# Mutating a nanobody against a YCII-related domain-containing protein

The target is a YCII-related domain-containing protein from Pseudomonadota.

Target sequence: MKHFIVEARYLVPFEEIKATIPRHRAFLQKGYDLGLFLCSGPKEPATGGFLLARANSQAELEAFFEDEPFHIASLASFSFIEFQPVKRQDWTGHWFGEVRNSTI

Starting nanobody, numbered sequentially along the chain: EVQLVESGGGLVQAGGSLRLSCAASGFEVKRHIMYWYRQAPGKQRVVVASITTNGSTVYSNSVKGRFTISRDNAKNTVYLQMNSLKPEDTAVYYCARYRTTRRGDVEHWGQGTQVTVSS

The predicted pose of the binder on its target:
Amino acid sequence: MKHFIVEARYLVPFEEIKATIPRHRAFLQKGYDLGLFLCSGPKEPATGGFLLARANSQAELEAFFEDEPFHIASLASFSFIEFQPVKRQDWTGHWFGEVRNSTI
Amino acid sequence: EVQLVESGGGLVQAGGSLRLSCAASGFEVKRHIMYWYRQAPGKQRVVVASITTNGSTVYSNSVKGRFTISRDNAKNTVYLQMNSLKPEDTAVYYCARYRTTRRGDVEHWGQGTQVTVSS
């Protein structure tokens, strides 16, 4: 299981984003139901959004986001950044898994 | 014109297995992300499995390792193989397709098939 930061960057003014937010949140709920996402929300300042995700590969996660409403409507671009969660609170281990003594 | 028809539900003992089928018409299952949802009595409908256009599969933690989603593109059918069934798996299971457009989402649902797991 690999872990990702997924970043949405708005391509249009927020007024054009606002109406699509409920659909975006409904899309995200499918990922939460499937255990793909830990948390998500708008960035501060609100130039986009941010979420913590897990998947077996980046390609799997990208395929899931094919139906994402901001993406479909060309309202935001998405980037996927894999990271190693070598340090985390113990009570999150159920989602992140075991902490490993890896080289990085 | 889009139709999804679930079948294969029934009553089964805990530890048993069932295979659900979702026959689709009016679209090609290989061109869409397909989902299995379930709705337990008094609960909200939740996603338990998905299969993407490239064939990647994702499972909720509650079913991972026990359930397998697959598709047969020639039969235009999606399957859910359910093994090691538990009483908490008792629910109506729905096959679903979402199509996202610039202006809104088009949701298509089957009528559902009841799965009852006795202890």
């Amino acid at each position: 299981m690999k872990h990702f930061i997924v970043e949405a960057r708005y391509l249009v003014p927020f007024e054009e984003i606002k109406a699509t937010i409920p659909r975006h949140r409904a899309f995200l709920q499918k990922g939460y139901d499937l255990g793909l996402f830990l948390c998500s929300g708008p960035k501060e300042p609100a130039t986009g959004g941010f979420l913590l995700a897990r998947a077996n590969s980046q390609a799997e996660l990208e395929a899931f986001f094919e139906d994402e409403p901001f993406h479909i409507a060309s309202l935001a671009s998405f980037s996927f950044i894999e990271f190693q969660p070598v340090k985390r609170q113990d009570w999150t281990g159920h989602w992140f898994g075991e902490v490993r003594n890896s080289t990085i | 014109e889009v139709q999804l028809v679930e079948s294969g539900g029934g009553l089964v003992q805990a530890g048993g297995s069932l295979r659900l089928s979702c026959a689709a018409s009016g679209f090609e299952v290989k061109r869409h992300i397909m989902y299995w949802y379930r709705q337990a009595p008094g609960k909200q409908r939740v996603v338990v499995a998905s299969i993407t256009t490239n064939g990647s599969t994702v499972y909720s933690n509650s079913v991972k390792g026990r359930f397998t989603i697959s598709r047969d593109n020639a039969k235009n059918t999606v399957y859910l193989q359910m093994n090691s069934l538990k009483p908490e798996d008792t629910a109506v299971y729905y096959c679903a397709r979402y199509r996202t457009t610039r202006r809104g989402d088009v949701e298509h649902w089957g009528q559902g098939t009841q799965v009852t797991v006795s202890s």

All structures and binding outcomes here are predictions, with no affinity measurements behind them.

## Ser50 to Tyr, Tyr59 to Phe and Arg102 to Tyr

The first variant combines Ser50 to Tyr and Tyr59 to Phe in CDR2 with Arg102 to Tyr in CDR3. It ranks far lower than the starting design, which serves as the reference. Originally, Ser50 and Tyr59 only graze target Leu34, while Arg102 hydrogen-bonds with target Arg23 and Ala73. The variant cannot be placed reliably on the target, so no new contacts show which mutation is responsible.

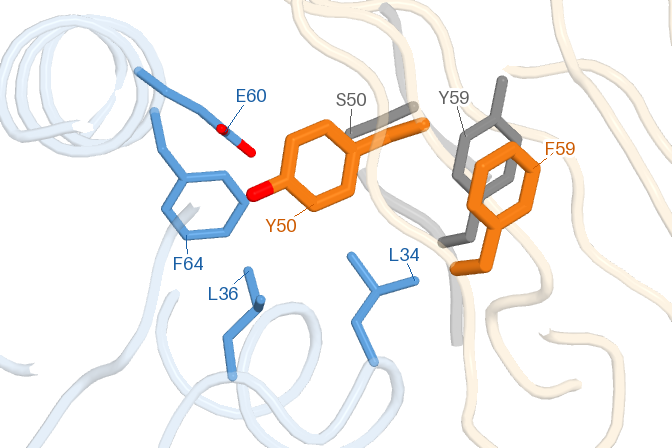
Ser50 to Tyr and Tyr59 to Phe, with old side chains in gray, new ones in orange, and target Leu34, Leu36, Glu60 and Phe64 in blue. Throughout, dashed lines are the polar contacts of just the one model drawn; only those that persist from model to model count as bonds in the text.

## Ser56 to Gly, Thr57 to Ser and Thr101 to Val

With Ser56 to Gly and Thr57 to Ser in CDR2 and Thr101 to Val in CDR3, predicted binding is much weaker. In the reference, Ser56 rests against target Glu60, Thr57 brushes it, and the backbone of Thr101 hydrogen-bonds to target Arg23. Glycine removes a side chain and may loosen CDR2, but without a dependable model of the new complex the cause remains open.

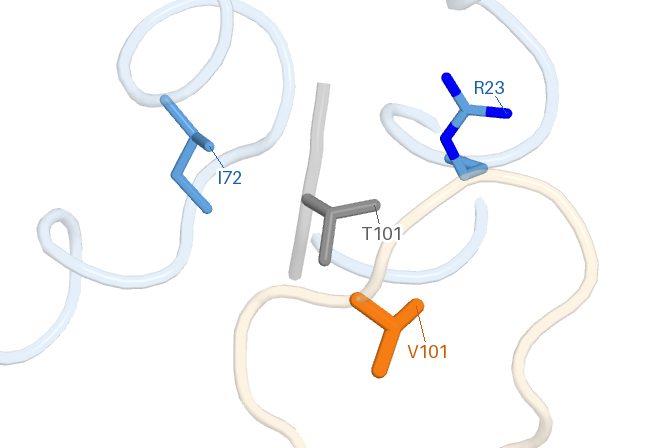
Thr101 to Val, shown with target Arg23 and Ile72.

## Arg102 to Phe

On its own, Arg102 to Phe sharply decreases predicted affinity. The arginine lies against target Ala73 and hydrogen-bonds to its backbone, which a phenyl ring cannot do. No convincing binding mode emerges, suggesting that the starting CDR3 either needs this bond or accommodates an aromatic ring poorly.

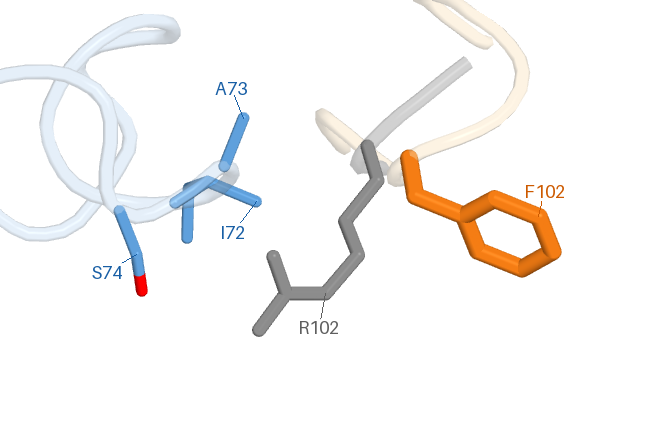
Arg102 to Phe, shown with target Ile72, Ala73 and Ser74.

## Ile33 to Gln

Changing Ile33 to Gln in CDR1 increases predicted affinity. Isoleucine sits against target Phe64 and Asp67, whereas glutamine hydrogen-bonds to the Phe64 backbone and to Asp67. Its amide probably suits the site by satisfying polar groups that a hydrocarbon can only cover. This variant becomes the reference.

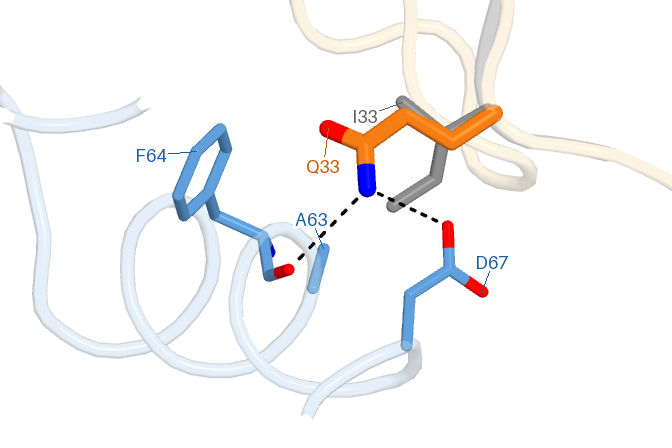
Ile33 to Gln beside target Ala63, Phe64 and Asp67.

## Thr53 to Arg, Asn54 to Ser and Arg99 to Gly

The variant with Thr53 to Arg and Asn54 to Ser in CDR2 and Arg99 to Gly in CDR3 is superior by the score. The hydrogen bond from Thr53 to target Glu66 becomes a salt bridge from Arg53. Binder position 54 still only skims target Ala63, and position 99 has no lasting contact before or after.

Elsewhere, binder Val47 gains packing against target Asp33, while binder Thr100 lets go of target Asp67 and Pro69. Charge pairing is a plausible source of the gain, although its effect is not isolated. All three mutations are carried forward.

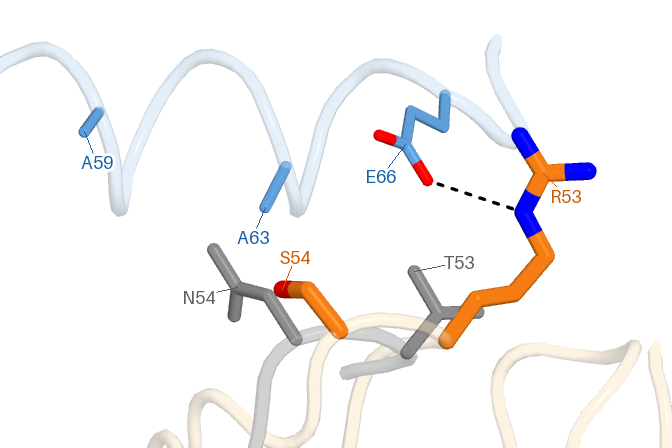
Thr53 to Arg and Asn54 to Ser, with target Ala59, Ala63 and Glu66.

## Ser50 to Val

Ser50 to Val in CDR2 leaves predicted affinity essentially unchanged. Valine settles against target Leu34 and Phe64, which serine scarcely reaches. The added nonpolar contact brings no evident benefit, so the reference keeps serine.

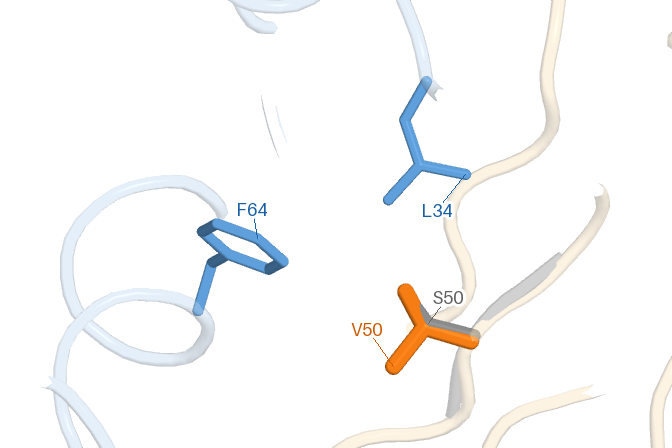
Ser50 to Val beside target Leu34 and Phe64.

## Ser50 to Leu, Arg53 to His and Tyr59 to Phe

Together, the CDR2 mutations Ser50 to Leu, Arg53 to His and Tyr59 to Phe are expected to reduce affinity greatly. Leu50 reaches target Leu34 and Phe64, but binder Gln33 loses its packing against Phe64. His53 touches and hydrogen-bonds to target Glu66 without the former salt bridge, and Phe59 remains peripheral. Replacing arginine with a mostly neutral histidine may be costly, as may crowding by leucine; this variant cannot separate the two.

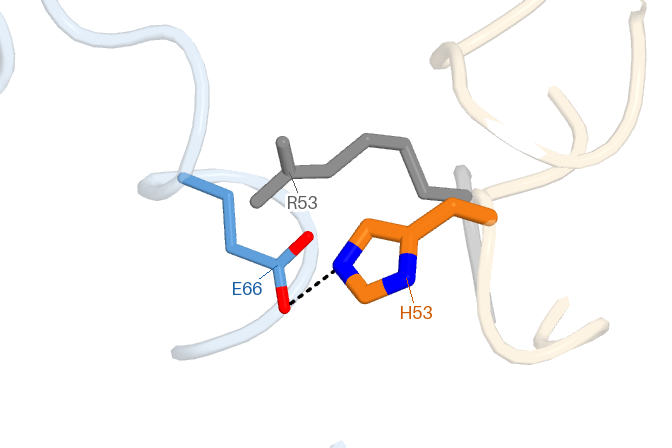
Arg53 to His beside target Glu66.

## Val58 to Leu

Predicted binding is stronger with Val58 to Leu in CDR2. Valine already meets target Leu34, Leu36 and Glu60, and leucine keeps these partners while extending to Phe64. The longer side chain appears to fill this largely hydrophobic patch better, even though binder Thr100 loses its packing against target Ile72. Leu58 joins the reference.

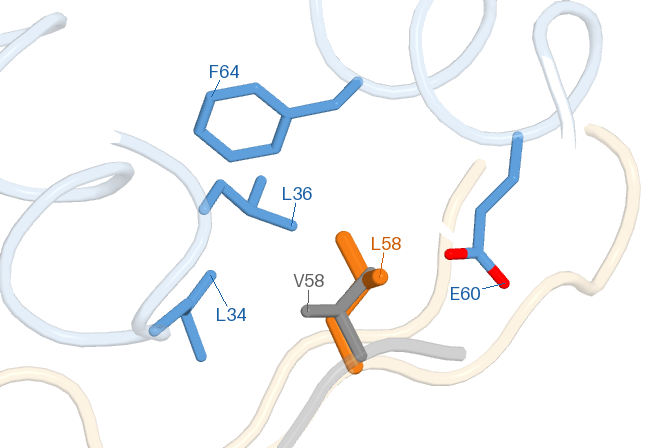
Val58 to Leu, with target Leu34, Leu36, Glu60 and Phe64.

## Ser56 to Val, Tyr98 to Met and Thr100 to Asp

Combining Ser56 to Val in CDR2 with Tyr98 to Met and Thr100 to Asp in CDR3 gives a variant that ranks higher. Val56 lies against target Glu60 and Ala63, where serine has only a glancing contact with Glu60. Tyr98 contacts target Asp67 and Pro69 in the reference; the flexible Met98 instead spans Arg23, Lys30 and Asp67. Asp100 hydrogen-bonds to target Arg23 through its own backbone, so its charge need not be the explanation.

The surrounding contacts also shift. Binder Gln33 trades its hydrogen bonds and its contact with target Phe64 for packing against Asp67, binder Tyr37 meets target Lys30, and binder Arg53 bonds to the backbone of target Glu66. The gain belongs to the mutations as a set, and this variant becomes the reference.

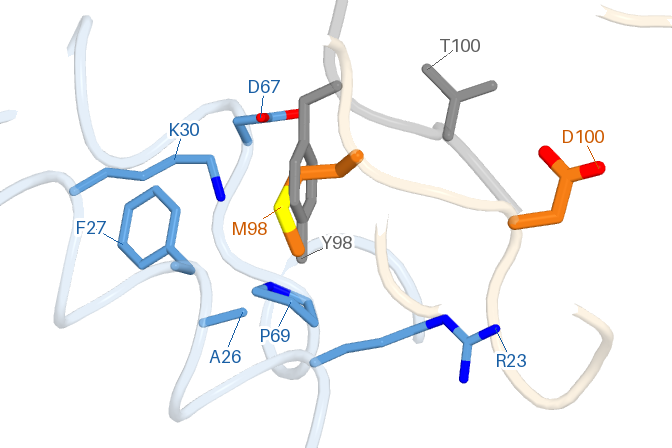
Tyr98 to Met and Thr100 to Asp, with target Arg23, Lys30, Asp67 and Pro69.

## Tyr35 to Ala

Predicted affinity decreases steeply with Tyr35 to Ala in CDR1. Tyrosine lies against target Lys30 and hydrogen-bonds to target Asp67. Alanine has neither the ring nor the hydroxyl, and the variant finds no well-defined position on the target. Tyr35 therefore looks like an anchor and is retained.

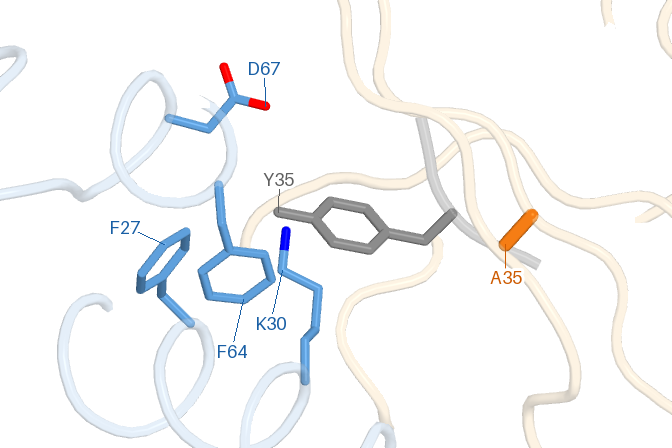
Tyr35 to Ala, with target Phe27, Lys30, Phe64 and Asp67.

## Gln33 to His, Tyr35 to Trp and Tyr59 to Met

A variant carrying Gln33 to His and Tyr35 to Trp in CDR1, plus Tyr59 to Met in CDR2, is inferior by the score. His33 contacts target Phe64 and hydrogen-bonds to Asp67. Trp35 keeps target Lys30 and adds Phe64, but lacks tyrosine's bond to Asp67, while Met59 stays at the margin.

Binder Arg53 gains a salt bridge to target Asp67, yet binder Tyr37, Arg53 and Met98 lose packing against target Lys30, Glu66 and Arg23, respectively. The bulkier rings may unsettle their neighbors, and the reference stands.

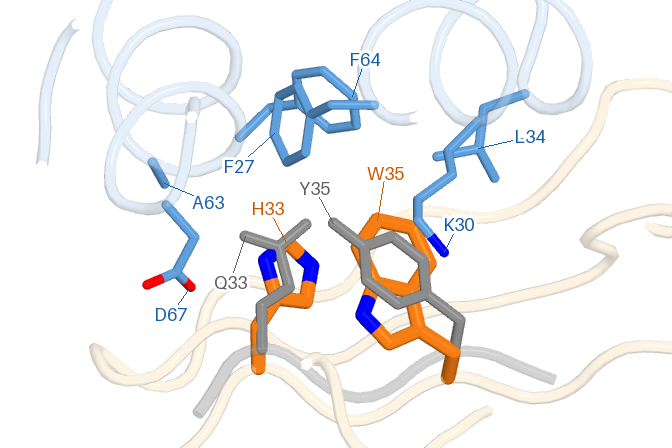
Tyr35 to Trp and Gln33 to His, with target Lys30, Leu34, Phe64 and Asp67.

## Val106 to Ile

With Val106 to Ile in CDR3, the design ranks about level with the reference. Either side chain rests on target Arg23, and the variant adds a hydrogen bond from the backbone of binder Gly99 to that arginine. Valine seems large enough here and is kept.

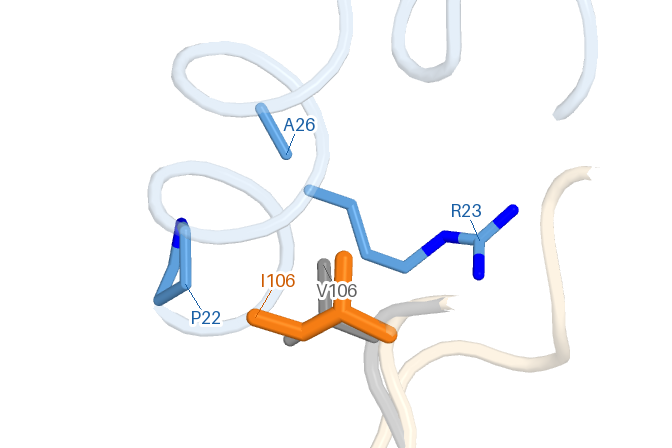
Val106 to Ile, with target Pro22, Arg23 and Ala26.

## Ser50 to Leu, Leu58 to Ser and Arg102 to Gln

Predicted binding is weaker when Ser50 to Leu and Leu58 to Ser in CDR2 accompany Arg102 to Gln in CDR3. Leu50 engages target Leu34 and Phe64, but Ser58 gives up close contact with both and with Glu60. Gln102 hydrogen-bonds to target Thr20, whereas Arg102 has no stable partner in this reference. Binder Tyr37 also loses packing against target Lys30. A likely reading is that leucine at position 50 cannot stand in for Leu58. None of these mutations is kept.

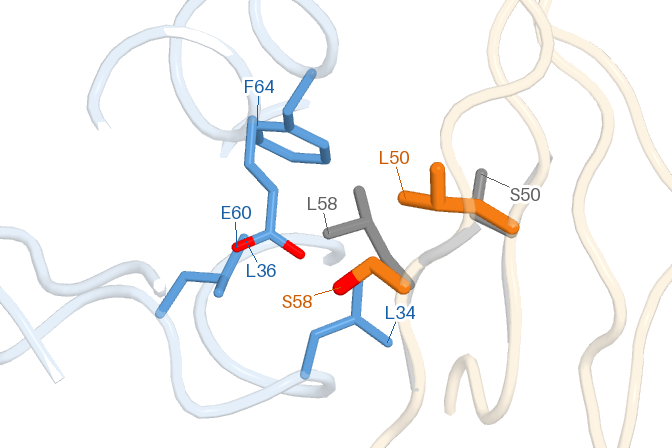
Leu58 to Ser and Ser50 to Leu, with target Leu34, Leu36, Glu60 and Phe64.

## Tyr35 to Thr, Gly99 to Lys and Glu107 to Asp

Tyr35 to Thr in CDR1, with Gly99 to Lys and Glu107 to Asp in CDR3, ranks far lower. The modelled complex is unreliable, so only the old contacts offer clues. Threonine is probably too short to link target Lys30 and Asp67 as Tyr35 does. Aspartate may strain the salt bridge that Glu107 makes with target Lys30, and Lys99 could bring positive charge near target Arg23. The alanine variant suggests that losing Tyr35 could suffice.

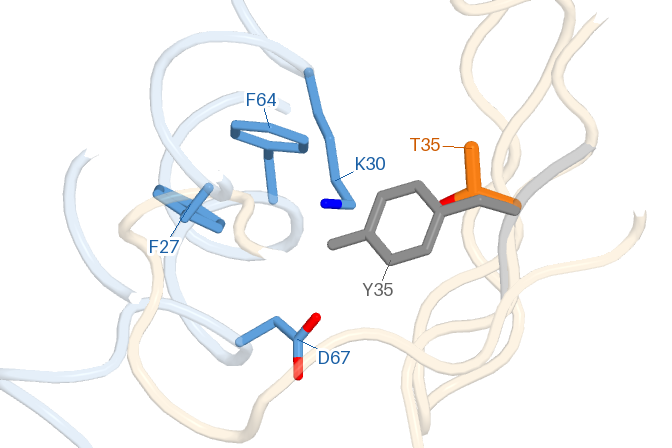
Tyr35 to Thr, with the variant overlaid on the reference pose beside target Phe27, Lys30, Phe64 and Asp67.

## Ser54 to Lys

Ser54 to Lys in CDR2 makes little difference to predicted binding. Serine hydrogen-bonds to target Glu66, while lysine lies against it and forms a salt bridge. The cost of ordering and desolvating lysine may offset the attraction. Ser54 stays.

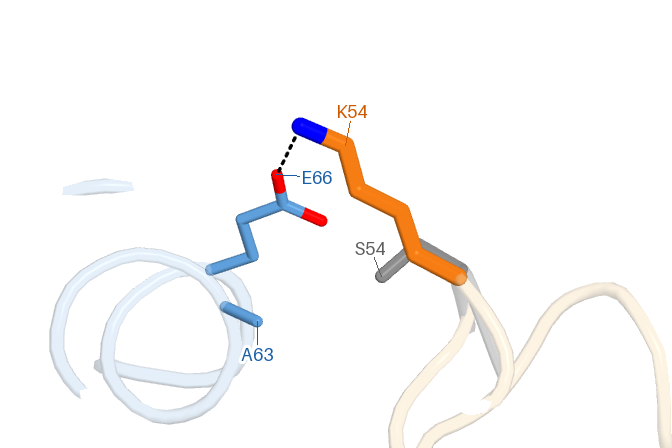
Ser54 to Lys beside target Ala63 and Glu66.

## Thr101 to Pro, Arg102 to Asp and Arg103 to Asp

The CDR3 mutations Thr101 to Pro, Arg102 to Asp and Arg103 to Asp leave the ranking about the same. Binder position 101 remains marginal, 102 still lacks a steady partner, and 103 keeps its backbone hydrogen bond to target Arg23. Reliance on the backbone could explain why this stretch tolerates charge reversal. The reference is unchanged.

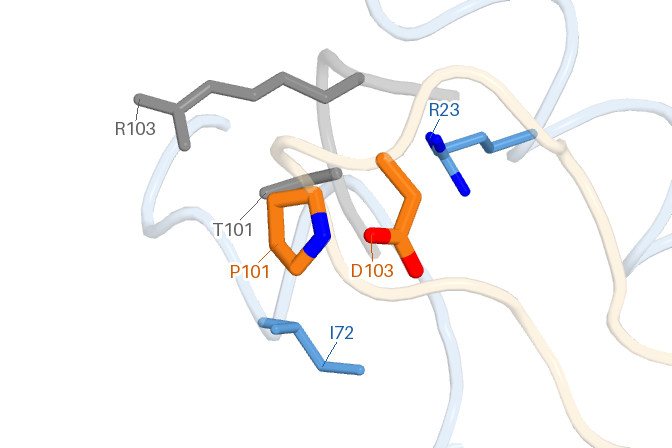
Thr101 to Pro and Arg103 to Asp, with target Arg23 and Ile72.

## The final design and what the target favors

The best design carries Ile33 to Gln, Thr53 to Arg, Asn54 to Ser, Ser56 to Val, Val58 to Leu, Tyr98 to Met, Arg99 to Gly and Thr100 to Asp. It ranks far higher than the start, and its interface is predicted with confidence.

Final sequence: EVQLVESGGGLVQAGGSLRLSCAASGFEVKRHQMYWYRQAPGKQRVVVASITRSGVTLYSNSVKGRFTISRDNAKNTVYLQMNSLKPEDTAVYYCARMGDTRRGDVEHWGQGTQVTVSS

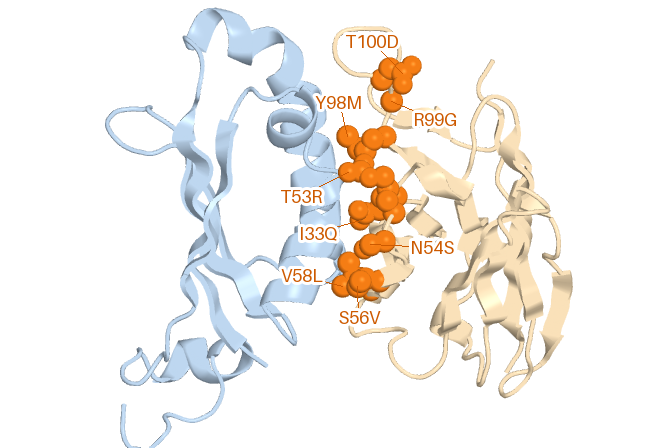
The final complex, with the target in pale blue, the binder in pale orange and side chains that differ from the start as orange spheres.

The predictions favor a binder that covers target Leu34 and Phe64 with an aliphatic side chain, best supplied by Leu58, while binder Val46, Val47 and Val56 pack nearby. Around target Lys30 and Asp67, they favor tyrosine at binder position 35 and glutamine over isoleucine at 33, with Tyr37, flexible Met98 and acidic Glu107 also engaging the lysine. Target Glu66 is met by hydrogen-bond donors at binder positions 53 and 54, and target Arg23 mainly by the CDR3 backbone. Only Gln33 and Leu58 show gains individually; the other retained mutations come in groups.

The predictions argue against shrinking binder Tyr35 and, less directly, against serine at 58, histidine at 53 or side chains larger than valine at 50. Aromatic residues at 102 fare poorly in the starting design, although positions 101 to 103 tolerate substantial change in the final one. Extra contacts alone, as with Val50 or Lys54, are not enough to raise predicted affinity.